Engineer: The target is a DNA-(apurinic or apyrimidinic site) lyase from Maricaulis, and the starting design is a 74-residue minibinder. How does it sit?

Target: MIGLGPEPNSNAFSAAYLDEALAGRKTPIKSALLDQRIVAGLGNIYVCEALYRAGISPRRQAASIPGKRSARLAPEVRAVIDEAIASGGSTLKDFAAADGALGYFQHRFRAYGREGEPCLNPGCDSRIQRIVQSARSTFFCPTCQR

Starting design: MDIEKLELALDENIHVLKQRRKAGGPSPRIDRLIRQAMYLDAVAGLGIYSAEEIQEIFDLLLPESRRYLDEARQ

Co-folded model of the target and the binder:
């Protein structure tokens, strides 16, 4: 029976879980993290942000993530989700309450939607790039994300 | 529509709106549409709301965005 993977902020989601779930998968890590059977409830924005923070290229095969990379990635996935929830600016009611002109945009994305803008990592001279993977926009720093 | 399809629609909508703004310049209207779409996409990606809840908001915001999307595809 095929079911949903763990939610990114649950105790079942861990580096050890990713080591097992990603083993042998030849798809890009970006696509694997969007698969609800691997991680349930992790949207494209937060995949991009987590890979940026973890310094992992979105093009890298998922099978190459187990080990040191999953140890960096799992905490960053949890952190981007926890920070988004804690910010208060992402609640559906807050979003819908304004006529849209006020916008309660309080997230500070480091990669998502920032194509052409400077990478925020200290000392990096690169700009964020946008590519398309599996019909979704991917935003990344080509220098910092290996 | 399920949450994955909603996120795809939002991502395409944001991209098209940004291309339209690049071509035609900023305005309060297109800046608002981009902000609203990006916020809804961010909320959808948290996985704490149902597809139905996200769809309800998308249907409230969509008519003007769909008009821009259709125009961009001409």
């Amino acid at each position: 029976m095929i079911g949903l993977g763990p939610e990114p902020n649950s105790n079942a989601f861990s580096a050890a879980y990713l080591d097992e779930a990603l083993a042998g998968r030849k798809t890009p890590i970006k696509s694997a993290l969007l698969d609800q059977r691997i991680v349930a409830g992790l949207g494209n924005i937060y995949v991009c942000e987590a890979l940026y923070r973890a310094g992992i290229s979105p093009r890298r095969q998922a099978a190459s993530i187990p080990g040191k990379r999953s140890a960096r990635l799992a905490p960053e996935v949890r952190a981007v989700i926890d920070e988004a929830i804690a910010s208060g600016g992402s609640t559906l009611k807050d979003f819908a309450a304004a006529d849209g002109a006020l916008g309660y945009f309080q997230h500070r994305f480091r990669a998502y939607g920032r194509e052409g803008e400077p990478c925020l990592n200290p000392g990096c001279d690169s700009r964020i790039q946008r590519i398309v993977q599996s019909a979704r926009s991917t935003f990344f720093c080509p220098t910092c994300q290996r | 529509m399920d949450i994955e399809k909603l996120e795809l629609a939002l991502d395409e909508n944001i991209h098209v709106l940004k291309q339209r703004r690049k071509a035609g310049g900023p305005s309060p209207r297109i800046d608002r549409l981009i902000r609203q779409a990006m916020y809804l996409d961010a909320v959808a990606g948290l996985g704490i709301y149902s597809a139905e809840e996200i769809q309800e908001i998308f249907d409230l915001l969509l008519p003007e965005s769909r008009r821009y999307l259709d125009e961009a595809r001409q």

Analyst: The structures and binding outcomes here come from computer prediction, not measurement. The binder's first helix lies along target Arg130 and Ala135 to Ser137. Its second meets target Ile45, Tyr46 and nearby aromatics, and its third covers target Leu92 and Phe95.

Engineer: The first round is R32E, in the second helix, where Arg32 grazes target Asp99. Which direction does binding take?

Analyst: Upward: predicted binding improves, making this the working design. Glu32 has no steady target contact, so the contacts don't explain the gain.

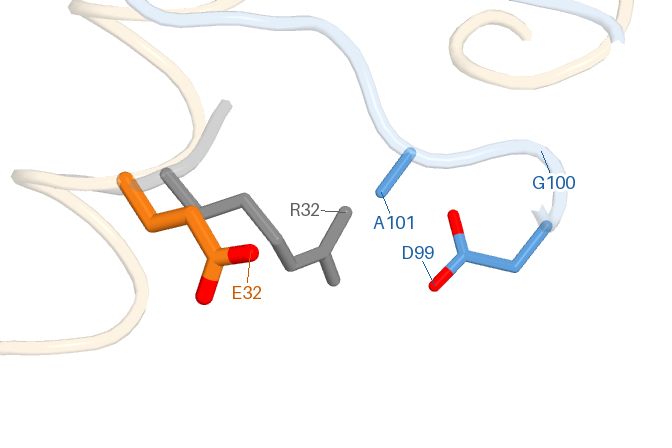
R32E near target Asp99, Gly100 and Ala101, with the old side chain gray, the new one orange and target residues blue. Dashes in these pictures mark polar contacts in a single prediction; only those that persist from model to model count as bonds in the text.

Engineer: Suppose it acquires D11L, Y49W, E53I and I54Y. Asp11 hydrogen-bonds to target Ser137, loop residue Tyr49 packs against target Thr91 and Leu92, and Glu53 and Ile54 brush that leucine. Where would binding move?

Analyst: Sharply downward, most likely, with no reliable pose. Leucine cannot make Asp11's side-chain hydrogen bonds, but any of the substitutions could contribute.

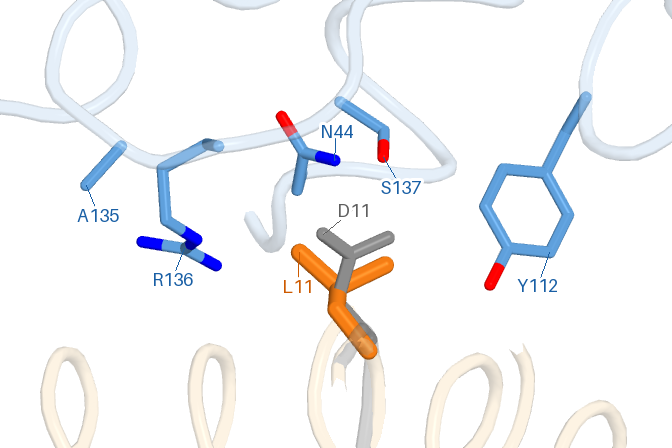
D11L, overlaid on the earlier pose, near target Asn44, Tyr112 and Ser137.

Engineer: Should I expect a boost from E7V with L46A? Glu7, in the first helix, forms a salt bridge with target Arg136. Leu46, in the second, rests against target Tyr46 and Ile85.

Analyst: No, expect a large decline and an uncertain placement. Alanine may leave that hydrophobic patch unfilled, though the salt bridge is removed too.

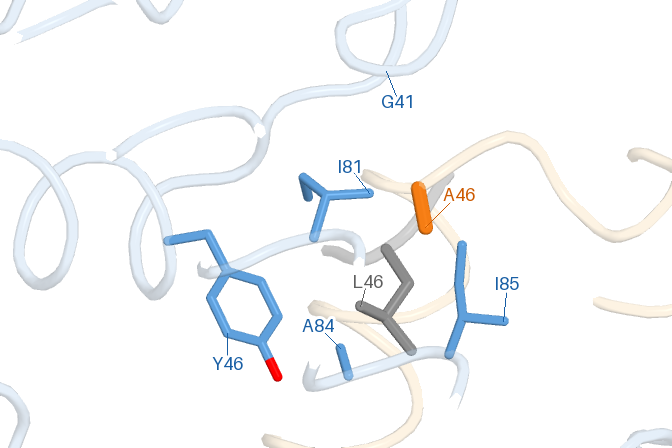
L46A beside target Tyr46, Ala84 and Ile85.

Engineer: How does Q36Y compare with the working design? Gln36, in the second helix, just reaches target Leu102.

Analyst: Its predicted affinity falls short, and no dependable pose emerges. The ring may be too bulky here.

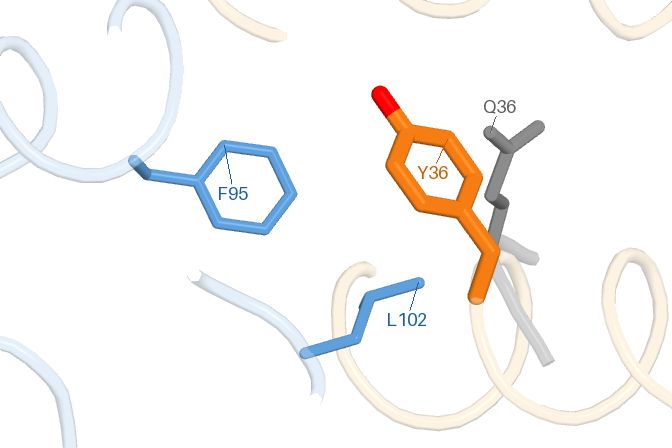
Q36Y near target Phe95 and Leu102.

Engineer: E7L alone replaces the glutamate paired with target Arg136. Which direction does that give?

Analyst: Essentially no predicted change, so the working design stays. Leu7 only skims the arginine, while binder Asp11 and Asp41 gain salt bridges to it, possibly compensating.

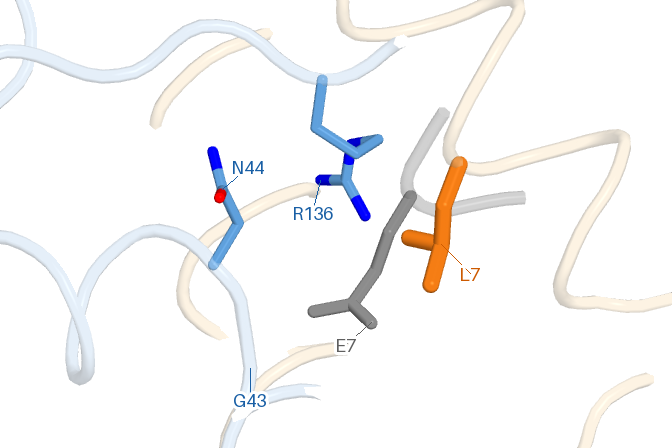
E7L near target Asn44 and Arg136.

Engineer: Suppose we make E7D and L46I, again changing the partners of target Arg136 and of target Tyr46 and Ile85. Where would binding go?

Analyst: Downward, most likely, with no convincing pose. Since position 7 tolerates leucine, I suspect Ile46, whose branching near the backbone may fit poorly. Aspartate's shorter reach could also matter.

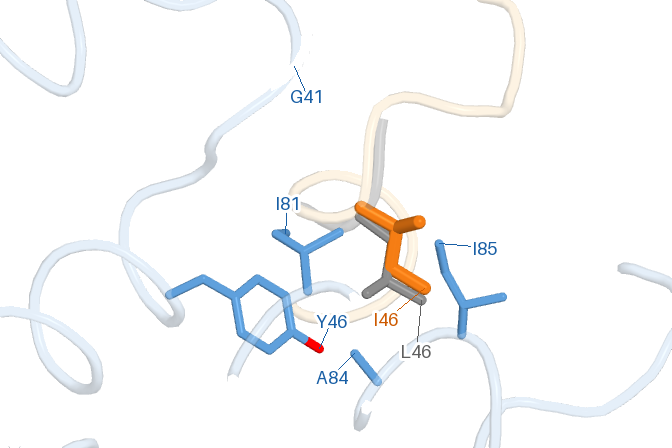
L46I beside target Tyr46, Ala84 and Ile85.

Engineer: Should D41S, A42L, L46Y and I57E boost binding? Asp41 touches target Ile45 and hydrogen-bonds to target Tyr112. Ala42's backbone bonds to target Tyr46, Leu46 packs against that tyrosine, and Ile57 covers target Leu92.

Analyst: No, expect a steep decline, with the pose unresolved. Crowding at 42 and 46, a charge against leucine, or the loss of Asp41 could each be responsible.

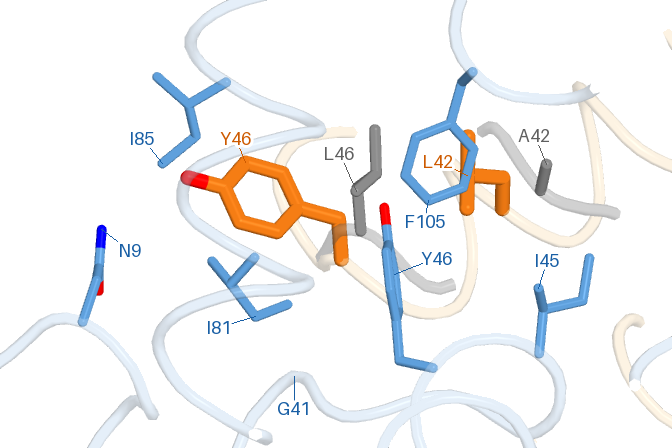
L46Y and A42L near target Ile45, Tyr46, Ile85 and Phe105.

Engineer: How does L40R compare? Leu40, in the second helix, has only a glancing contact with target Leu92.

Analyst: It falls short in predicted affinity and lacks a trustworthy pose. A charge may be unwelcome in these hydrophobic surroundings.

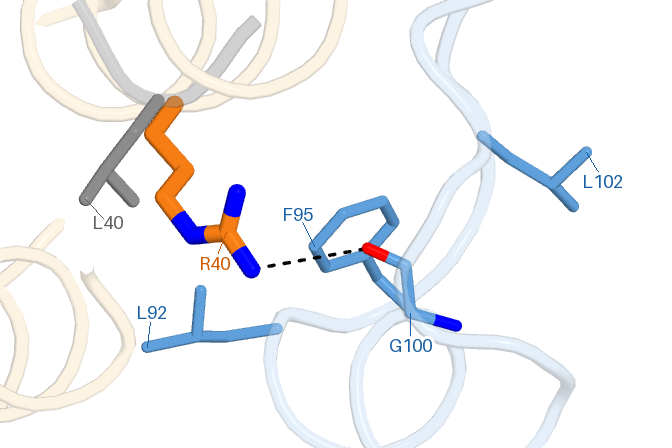
L40R near target Leu92, Phe95 and Leu102.

Engineer: Take R35N with D41Y, both in the second helix. Arg35 lies against target Tyr104, and Asp41 meets target Ile45 and Tyr112. Which direction?

Analyst: Strongly upward in the prediction, and this becomes the working design. Asn35 packs against target Leu102 and hydrogen-bonds to target Gln106. Tyr41 packs against target Ile45 and Tyr112 and bonds to target Asn44, so its ring and hydroxyl both seem useful. Binder Asp11 gains hydrogen bonds to target Asn44 and Tyr112, while Lys18 loses its salt bridge to target Glu115. Neither substitution can be credited separately.

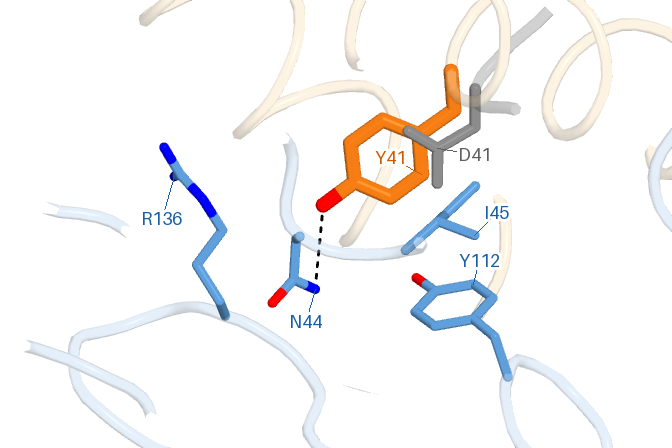
D41Y among target Asn44, Ile45, Tyr112 and Arg136.

Engineer: Suppose it acquires L8F, where the first helix leans on target Ala135 and Arg136. Where would binding move?

Analyst: Probably nowhere, so Leu8 stays. Phenylalanine touches the same residues, and its extra bulk apparently adds little.

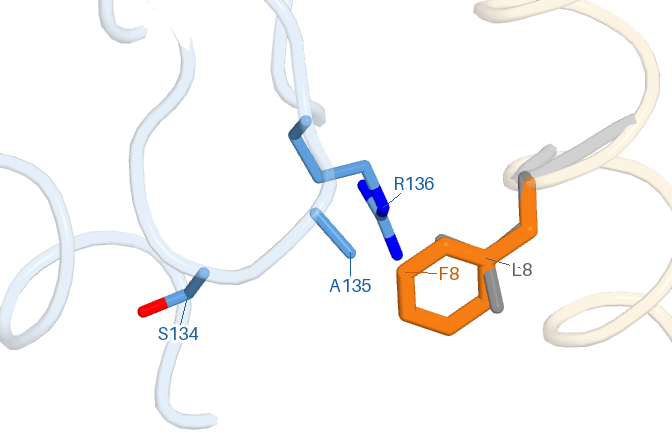
L8F beside target Ser134, Ala135 and Arg136.

Engineer: Should I expect a boost from N13Y, Q19E, V43T and F58Y? Val43 grazes target Phe105, and the others have no lasting target contact.

Analyst: Yes, a boost is likely, and all are carried forward. Thr43 brushes target Tyr46, Tyr13 and Tyr58 make no steady contact, and Glu19 sits near the like-charged target Glu115, which hardly explains a gain. The benefit may be indirect: binder Arg21 and Ile34 now engage target Gln106, and Lys18 packs against target Gly113.

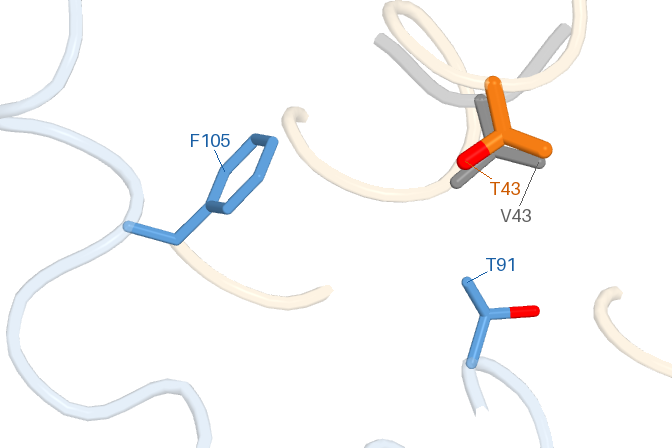
V43T near target Thr91 and Phe105.

Engineer: How does A42H compare? Ala42 sits against target Phe105, its backbone hydrogen-bonded to target Tyr46.

Analyst: It falls far short in predicted affinity. Histidine still contacts both, but the contacts just gained with target Gln106 and Gly113 disappear. The larger side chain may push the binder out of position.

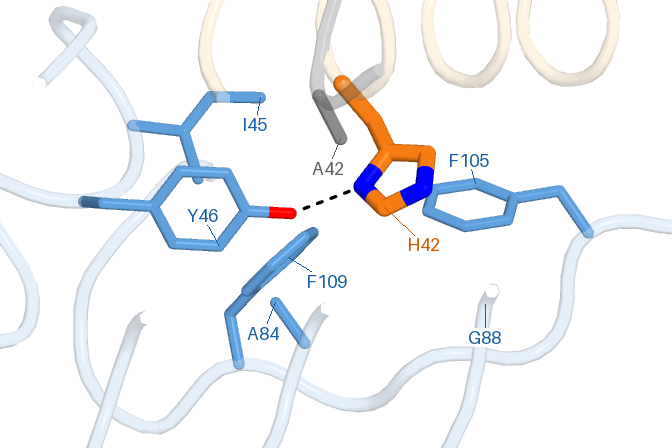
A42H among target Ile45, Tyr46, Phe105 and Phe109.

Engineer: L46K replaces the leucine nestled against target Tyr46, Ala84 and Ile85. Which direction does binding take?

Analyst: Downward: predicted binding deteriorates greatly. Lys46 leaves that patch and only skims target Gly41. Binder Tyr41 gains packing against target Asn44, but Ala42 and Arg21 lose their hydrogen bonds to target Tyr46 and Gln106, respectively. The patch probably needs leucine's shape and nonpolar character, consistent with the alanine, isoleucine and tyrosine variants.

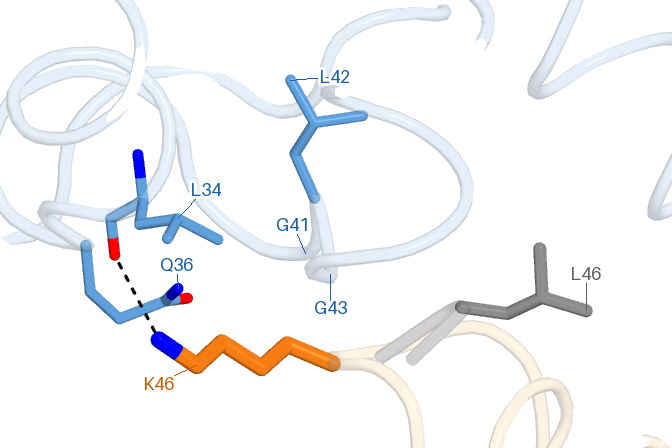
L46K, with the old binder overlaid on the new pose, near target Gly41, Leu42 and Gly43.

Engineer: Suppose we make L8W, H15Q, I34T and L61M. Leu8 touches target Ala135 and Arg136, His15 hydrogen-bonds to target Arg130, Ile34 packs against target Gln106, and Leu61 grazes target Phe95. Where would binding go?

Analyst: Far downward, most likely. Trp8 keeps only the Arg136 contact, Gln15 merely brushes its target neighbours, and Thr34 and Met61 lose steady contact. Binder Arg21's bond to target Gln106 also goes, as does packing by Asn35 and Gln36. These losses may add up.

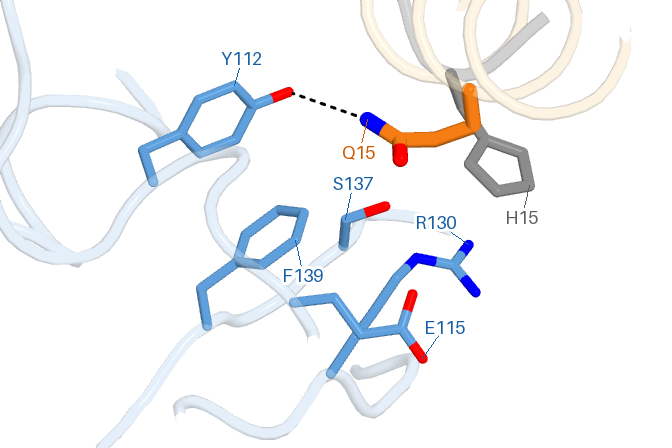
H15Q near target Tyr112, Arg130, Ser137 and Phe139.

Engineer: Should L8T with Y41R give a boost? Leu8 rests on target Ala135 and Arg136, while Tyr41 engages target Asn44, Ile45 and Tyr112.

Analyst: No, expect a large decline, without a reliable pose. Arg41 would put a positive charge near target Arg136, and threonine offers less packing surface. Either could hurt.

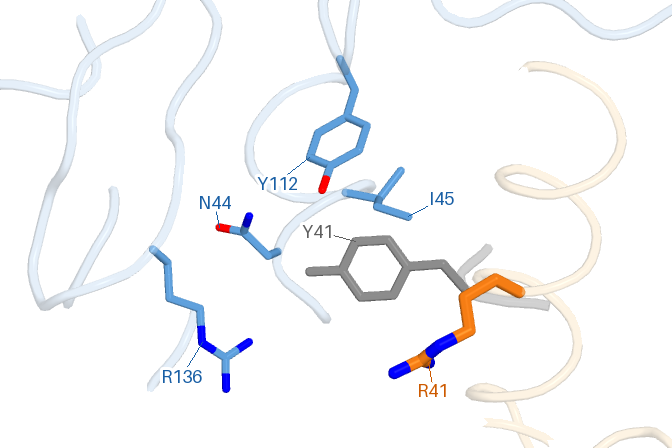
Y41R among target Asn44, Ile45, Tyr112 and Arg136.

Engineer: How does the combination of D11Y, N35H, G45L and E56L compare? Asp11 hydrogen-bonds to target Asn44, Tyr112 and Ser137, and Asn35 to target Leu102, Gly103 and Gln106. Gly45 bonds backbone to backbone with target Gly43, and Glu56 has no steady contact.

Analyst: Its predicted affinity falls far short, and its placement is uncertain. Larger side chains may disrupt both polar networks and obstruct the close backbone approach, but their effects can't be separated.

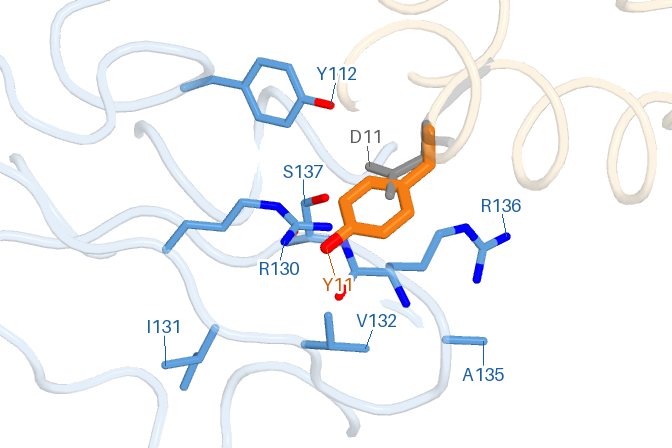
D11Y, overlaid on the earlier pose, near target Tyr112, Arg130, Arg136 and Ser137.

Engineer: Which design is best overall?

Analyst: The one carrying R32E, R35N, D41Y, N13Y, Q19E, V43T and F58Y. It is predicted to bind far better than the starting design, with a confidently modelled interface.

Final design: MDIEKLELALDEYIHVLKERRKAGGPSPRIDELINQAMYLYATAGLGIYSAEEIQEIYDLLLPESRRYLDEARQ

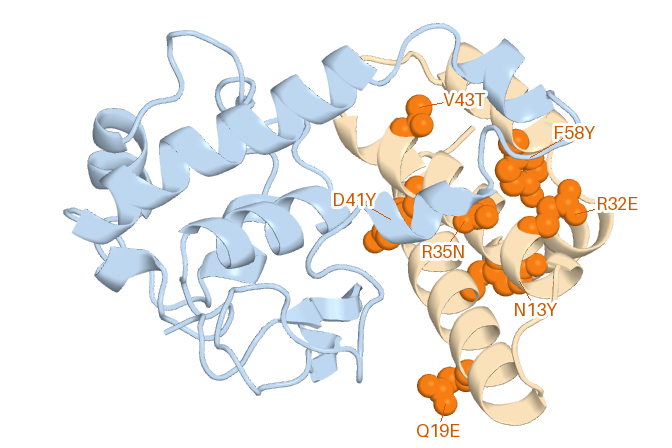
The whole final complex, with the target pale blue, the binder pale orange and side chains that differ from the start as orange spheres.

Engineer: What does this target want from a binder?

Analyst: The predictions favor a closely fitted second helix, with leucine at 46 against target Tyr46, Ala84 and Ile85, and a small residue at 42. Binder Met38, Tyr39 and Ile57 add hydrophobic cover around target Leu92, Phe95 and Phe105. Tyr41 with Asn35 is favored as a pair, reaching target Asn44, Tyr112 and Gln106. Asp11, His15 and Gly45 supply hydrogen bonds worth preserving, though none is changed alone. Position 7 tolerates leucine, and position 8 phenylalanine. The predictions argue against bulk at 42, tyrosine at 36, and positive charge at 40, 46 and possibly 41.